Researcher: The target is the ribonuclease P protein component from Eubacteriales: MKFTTSLKKNHEFKRVYTRGKSVASSHVVLYCLKNGYNANRLGITVGSKVGNAVIRNRVRRRLKEIYRISEDMFSKGWDLVLVSRVRAGEADFKEIRSDFLQVAAKLGLVKQPGLKKEC

The starting antibody Fv, numbered sequentially along each chain (HC and LC), is: VH: EVQLVQSGPELKKPGASVKVSCKASGYDYDVLNMNWVRQAPGQGLEWMGWIIAEMGDSTYADDFKGRFVFSLDTSVSTAYLQISSLKAEDTAVYYCERNSYEDNWGQGTLVTVSS VL: DIQVTQSPSSLSASVGDRVTITCITSTDVGVQLNWYQQKPGKVPKLLISGADDLEPGVPSRFSGSGSGTDFTLTISSLQPEDVATYYCLQNKHLPLTFGQGTKVEIK

The two are predicted to dock like this:
């Protein structure tokens, strides 16, 4: 990770969930809230319904890797929570990555012509 | 297009209960959180609290602890505010609110409590 | 609870005037300060998030600035449709707290 650290505190997750902007897809939901720093913070949530501990740990690693390889495309200054949906437990890596990029683009988090920085 | 659509106005007597609904329509991506805001007639905005389904958690501002209960039914994308033992001072417009991509505020629900 | 003090409580200005509304928080809220507009008889509308991020569809005459405890909403050239009550909201610390509002009218 180049400019992203972990979002760790429970109250920070709650604030992003309730006050942040969000977009959902079949495999993931992405929440974002402006943080005022020249850096990002990333939280990853994999719900118990996704699968057993082995499956959930795999999905978590995949979500972290998907963000890591995309980090250079991201605007700085955002607290992010990336949530797996149930279907992510059975999806392949490229399906999850495609959904992630779609929701990130819709939130304006990845650099695109003509979009304002809204999350 | 997503909108927050609230239930219609309520006229109640003191001591009764009311349940206000707030449904996310259109694009649905798990309505898993909601804030509630009160505005008494001619007054400003007052944050009542929030509910987060993913964390199993409701938080209430001090003035709303007790008689006010938030709930979510994610299967129908609907948040609820229940107010019990209604008092005249509960007369207000109640808004649901969140910062989603396309929806921000419900249209408000007027609850009138009068003898 | 964090106190959020808006000033002025009301103002009256001419079309074309520059209008400034301030919001002072009792504790550092970083950039976690939103501005809302409520036109008479209407629901509140988010204008600015994160102190200075203009929401989609909001006219460019609106701008926000500040961080920490001191925040400003500016209308560079007041228009008749800007008659409303404006609220700030801090969303850094629980409980979330609105300012008391600023009523803007045309002379």

Modeller: All structures and binding outcomes here are computed predictions, not assay measurements.

Researcher: Round one changes HC aspartate 57 to glycine and LC leucine 54 to glycine. Asp57 salt-bridges target Lys14; Leu54 has no steady contact. What is your verdict?

Modeller: Strongly unfavourable; predicted binding drops. Neither glycine holds the target, and LC Lys92 loses its hydrogen bond to target Arg15. The glycines may loosen their loops. We keep the starting design.

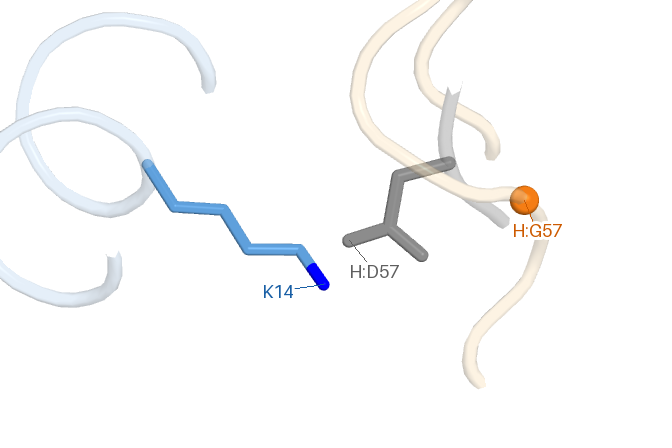
HC aspartate 57 to glycine near target Lys14, with the old side chain gray, the new residue orange and the target blue. These views use one predicted model apiece and draw its polar contacts as dashes; only those that persist from model to model count as bonds in the text.

Researcher: Next are HC asparagine 35 to lysine and HC tryptophan 50 to tyrosine. Asn35 hydrogen-bonds target Thr18 and Arg19; Trp50 packs against both and Lys14. Would this impair recognition?

Modeller: Yes, according to the prediction. Lys35 only grazes target Thr18, and Tyr50 keeps just its Thr18 contact. Thinner coverage of this helix may be the cost.

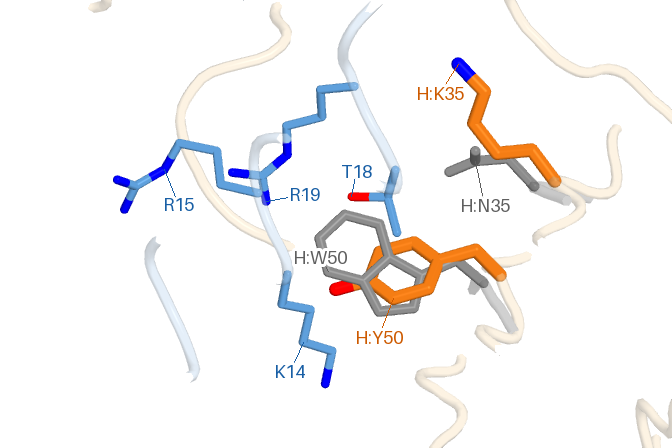
HC tryptophan 50 to tyrosine and asparagine 35 to lysine, with target Lys14, Thr18 and Arg19.

Researcher: Is HC tyrosine 101 to valine, with LC leucine 94 to aspartate, affinity-enhancing or reducing? Tyr101 rests on target Val23 and Lys106; Leu94 has no steady partner.

Modeller: Expected to be reducing. Asp94 gains a salt bridge to target Arg19, but Val101 reaches only Val23, and packing elsewhere thins. Valine may suit this loop poorly.

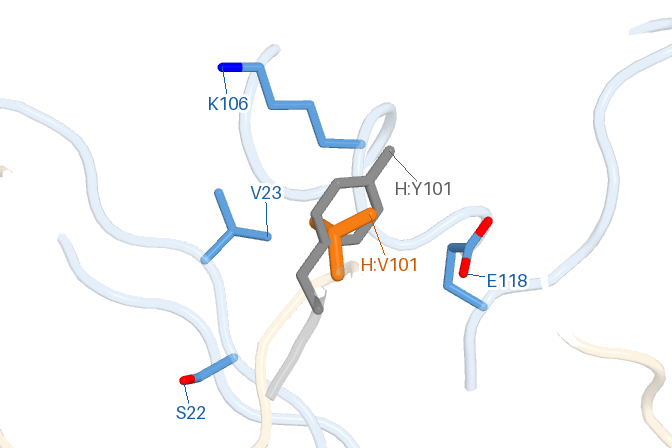
HC tyrosine 101 to valine, with target Ser22, Val23 and Lys106.

Researcher: What is the net effect of HC tryptophan 50 to leucine and LC aspartate 53 to tyrosine? Trp50 covers target Lys14, Thr18 and Arg19; Asp53 salt-bridges target Lys34.

Modeller: A large predicted loss. The complex cannot be placed reliably, so no contacts explain it. Removing either the aromatic ring or the charge could matter.

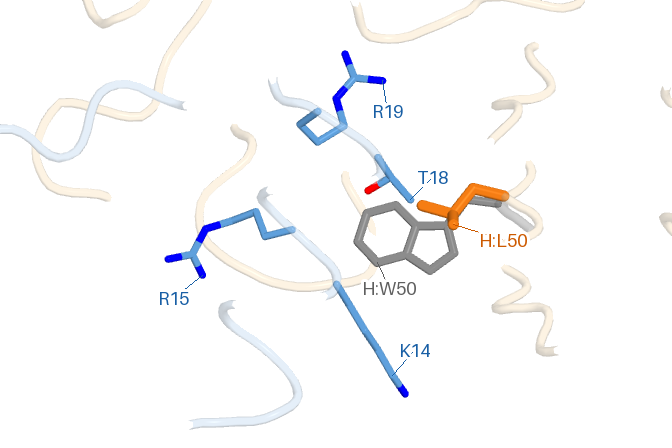
HC tryptophan 50 to leucine, overlaid on the earlier design's pose, with target Lys14, Thr18 and Arg19.

Researcher: How would you describe the impact of HC asparagine 35 to glutamate with HC tyrosine 101 to valine? The originals touch target Thr18 and Arg19, and Val23 and Lys106, respectively.

Modeller: Negative for binding, most likely. Glu35 salt-bridges target Arg19, while Val101 merely brushes the Lys21–Val23 strand. Again, the added charge pair seems insufficient. The starting design remains the current lead.

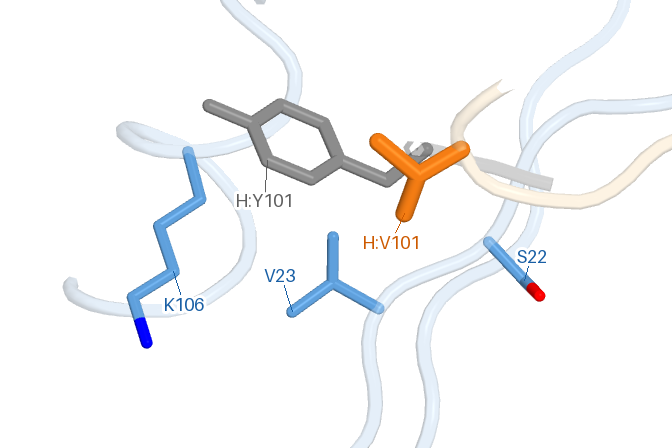
HC tyrosine 101 to valine beside target Ser22, Val23 and Lys106.

Researcher: What is your verdict on HC glutamate 54 to isoleucine and HC tyrosine 101 to leucine? Glu54 lies against target Tyr17, and Tyr101 against Val23 and Lys106.

Modeller: Favourable; predicted binding rises, and this becomes the current lead. Ile54 touches target Tyr17 and Thr45. Leu101 packs against target Lys21, Val23, Lys106 and Leu107, and its backbone hydrogen-bonds Ser22. Nonpolar packing and strand pairing plausibly help, though neither replacement is isolated.

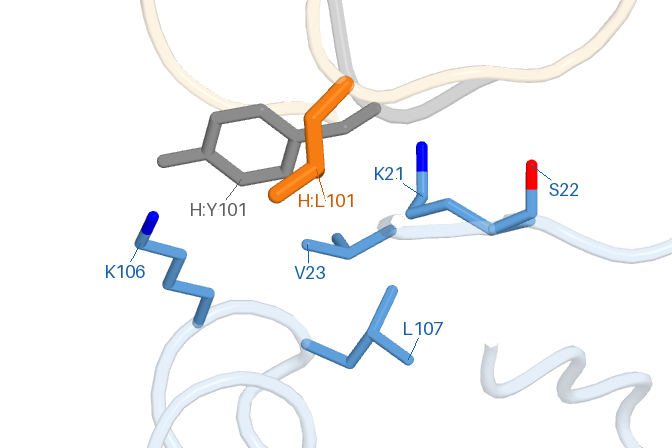
HC tyrosine 101 to leucine, with target Lys21, Ser22, Val23, Lys106 and Leu107.

Researcher: Would HC leucine 101 to isoleucine with LC aspartate 52 to glutamate impair recognition? Leu101 makes the contacts just described; Asp52 salt-bridges target Lys34.

Modeller: Yes, severely, in the prediction. Glu52 keeps the bridge, but Ile101 retains only target Val23 and loses the Ser22 bond. Like valine, isoleucine branches near the backbone, which may hinder strand pairing.

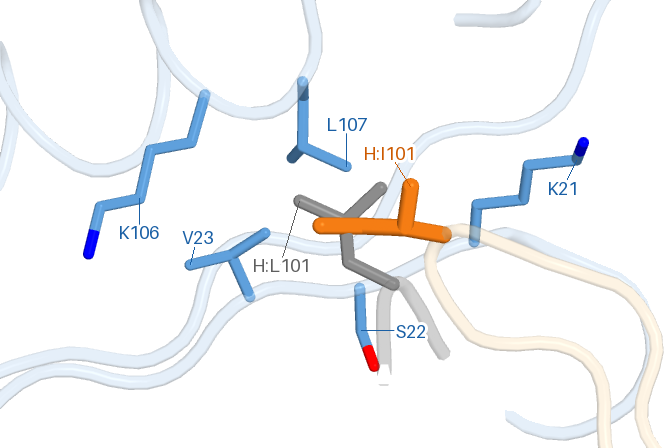
HC leucine 101 to isoleucine, with target Lys21, Ser22, Val23, Lys106 and Leu107.

Researcher: Are LC asparagine 91 to tyrosine and LC leucine 96 to glutamate, together, enhancing or reducing? Both original residues lie against target Arg19.

Modeller: Expected to enhance affinity, so both join the current lead. Tyr91 packs against target Arg15 and Arg19, and Glu96 salt-bridges Arg19. HC Ser100 gains a backbone bond to target Ser22, while HC Asn35 loses its hydrogen bonds. A ring beside an acid probably suits arginine's flat, positive tip.

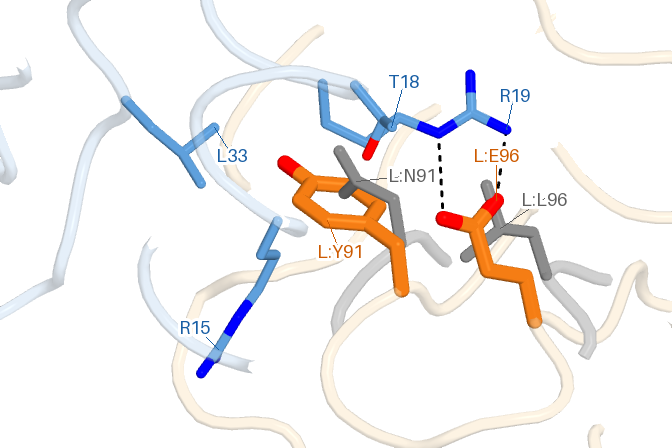
LC asparagine 91 to tyrosine and leucine 96 to glutamate, with target Arg15 and Arg19.

Researcher: What is the net effect of HC aspartate 57 to glutamate and LC glycine 50 to histidine? Asp57 salt-bridges target Lys14; Gly50's backbone hydrogen-bonds target Lys34.

Modeller: A predicted loss in binding. Glu57 keeps the bridge. His50 packs against Lys34 without the hydrogen bond, and LC Val31 loses the target's Lys34–Gly36 stretch, suggesting that histidine crowds it.

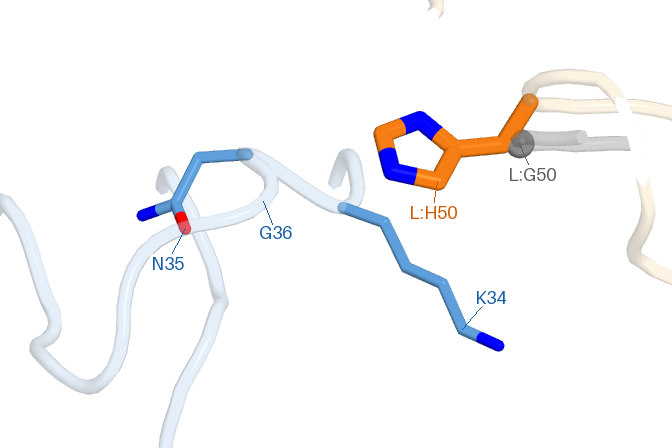
LC glycine 50 to histidine, with target Lys34, Asn35 and Gly36.

Researcher: And the impact of HC asparagine 35 to tyrosine with HC arginine 98 to lysine? Asn35 now only skims target Thr18 and Arg19; Arg98 has no steady contact.

Modeller: Most likely negative for binding. Tyr35 hydrogen-bonds and packs against both target residues, and Lys98 stays unengaged, so the contacts don't explain the decline.

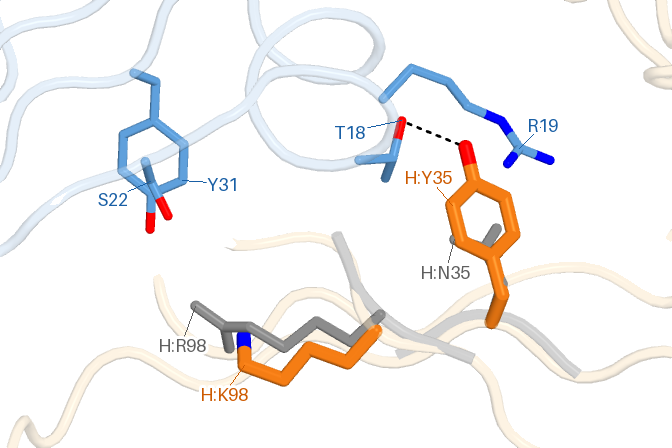
HC asparagine 35 to tyrosine and arginine 98 to lysine, with target Thr18 and Arg19.

Researcher: Your verdict on HC leucine 101 to serine and LC tyrosine 91 to tryptophan? Leu101's backbone now bonds to target Lys21 and Ser22; Tyr91 touches target Arg15 and Arg19.

Modeller: Unfavourable; computed binding falls. Ser101 keeps only the Ser22 bond. Trp91 adds target Leu33 and a hydrogen bond to Arg15, but LC Val31 loses its packing. The larger ring may shift the fit.

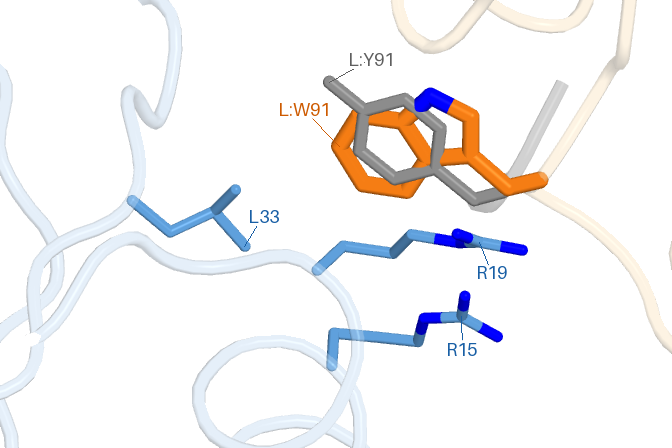
LC tyrosine 91 to tryptophan, with target Arg15, Arg19 and Leu33.

Researcher: Would HC aspartate 28 to alanine and HC asparagine 99 to threonine impair recognition? Asp28 brushes target Ala24 and Arg85; Asn99 hydrogen-bonds target Arg19's backbone.

Modeller: No, predicted recognition stays steady. Ala28 has no stable contact, and Thr99 trades the bond for packing on target Lys21, perhaps an even exchange. The current lead stands.

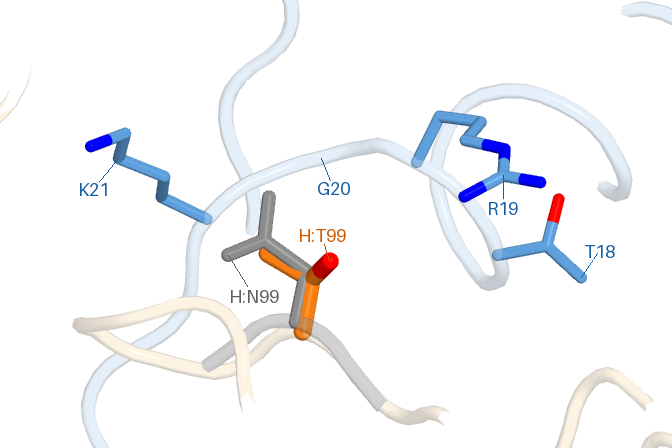
HC asparagine 99 to threonine, with target Arg19, Gly20 and Lys21.

Researcher: Is HC tryptophan 50 to phenylalanine with HC aspartate 57 to asparagine enhancing or reducing? Trp50 covers target Lys14 and Thr18; Asp57 salt-bridges Lys14.

Modeller: Expected to be neither, so neither is kept. Phe50 preserves the packing. Asn57 hardly reaches target Lys14, but HC Thr59 now hydrogen-bonds it, possibly compensating.

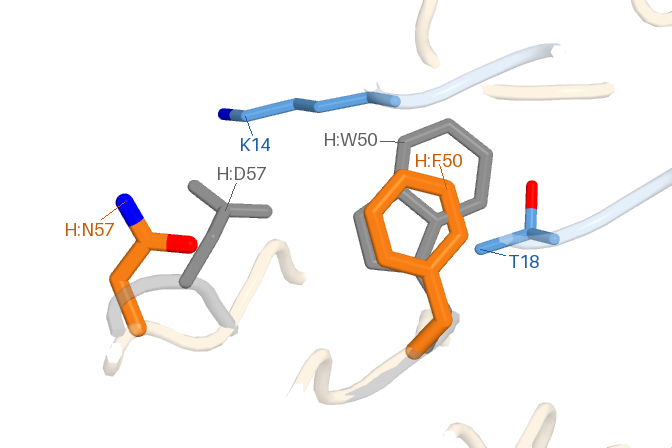
HC tryptophan 50 to phenylalanine and aspartate 57 to asparagine, with target Lys14 and Thr18.

Researcher: What is the net effect of HC glutamate 97 to arginine and LC leucine 89 to isoleucine? Glu97 salt-bridges target Arg19, which Leu89 grazes.

Modeller: No net effect on predicted binding; the current lead stays. Ile89 remains marginal. Arg97 packs against target Arg19 despite their like charges and hydrogen-bonds Thr18's backbone. That, with LC Glu96 nearby, may cushion the reversal.

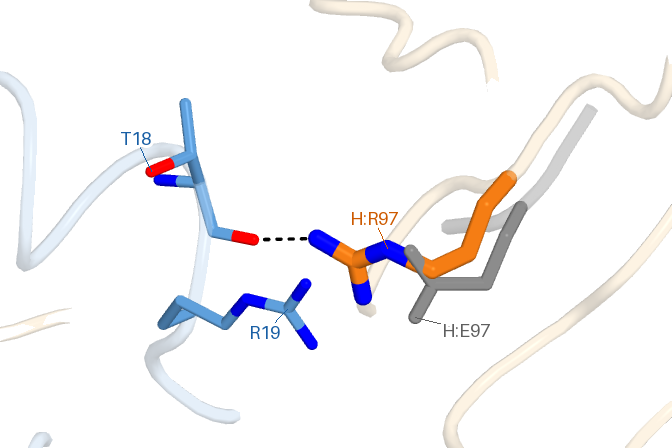
HC glutamate 97 to arginine, with target Thr18 and Arg19.

Researcher: How would you describe HC valine 31 to glutamate with LC glutamine 32 to asparagine? Val31 skims target Val29, Tyr31 and Val83; Gln32 hydrogen-bonds target Lys34's backbone.

Modeller: Negligible for binding, most likely. Glu31 just brushes target Tyr31, and the shorter Asn32 loses the bond, which seems dispensable. Neither is kept.

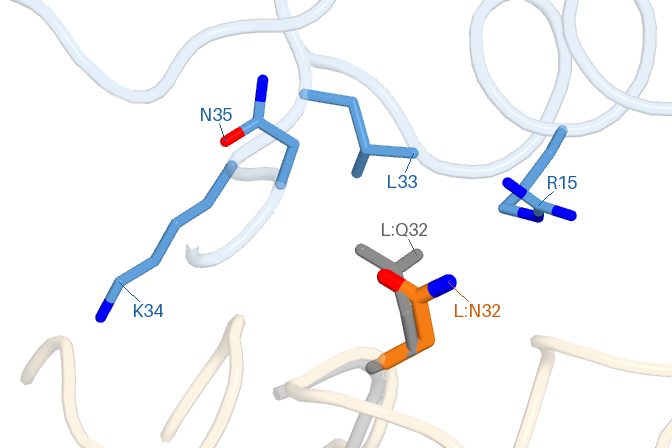
LC glutamine 32 to asparagine, with target Arg15, Leu33 and Lys34.

Researcher: Which design is best overall, and what does this target want?

Modeller: The one carrying HC Ile54, HC Leu101, LC Tyr91 and LC Glu96. It is predicted to bind far better than the start, with a confidently modelled interface: VH: EVQLVQSGPELKKPGASVKVSCKASGYDYDVLNMNWVRQAPGQGLEWMGWIIAIMGDSTYADDFKGRFVFSLDTSVSTAYLQISSLKAEDTAVYYCERNSLEDNWGQGTLVTVSS VL: DIQVTQSPSSLSASVGDRVTITCITSTDVGVQLNWYQQKPGKVPKLLISGADDLEPGVPSRFSGSGSGTDFTLTISSLQPEDVATYYCLQYKHLPETFGQGTKVEIK

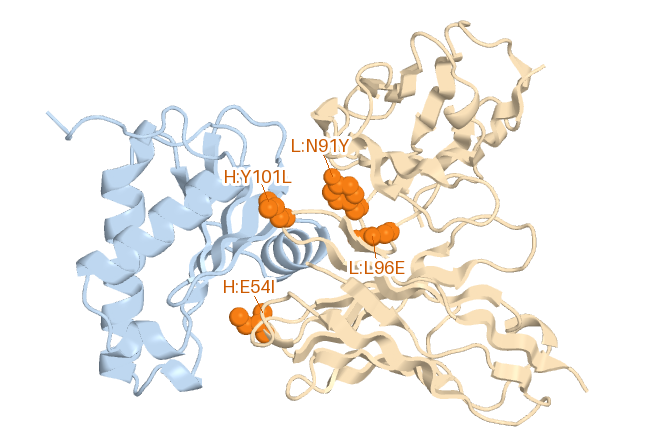
The final complex, target pale blue and binder pale orange, with changed side chains as orange spheres.

Modeller: Replacements came in pairs, so individual credit is uncertain. Along the target's Lys14–Thr18 helical face, the predictions favor nonpolar packing: tryptophan or phenylalanine at HC 50, followed by Ile52, Ile54 and Met55. At target Arg15 and Arg19 they favor LC Tyr91 with an acid at LC 96. At the target's Lys21–Ser22 strand they favor backbone pairing by HC Ser100 and Leu101. Target Lys34 appears suited to compact LC Gly50 and the acids at LC 52 and 53.

The predictions argue against valine or isoleucine at HC 101, larger residues at HC 35, bulk at LC 50, and paired glycines at HC 57 and LC 54. Adding a salt bridge to this basic surface does not by itself ensure better predicted binding.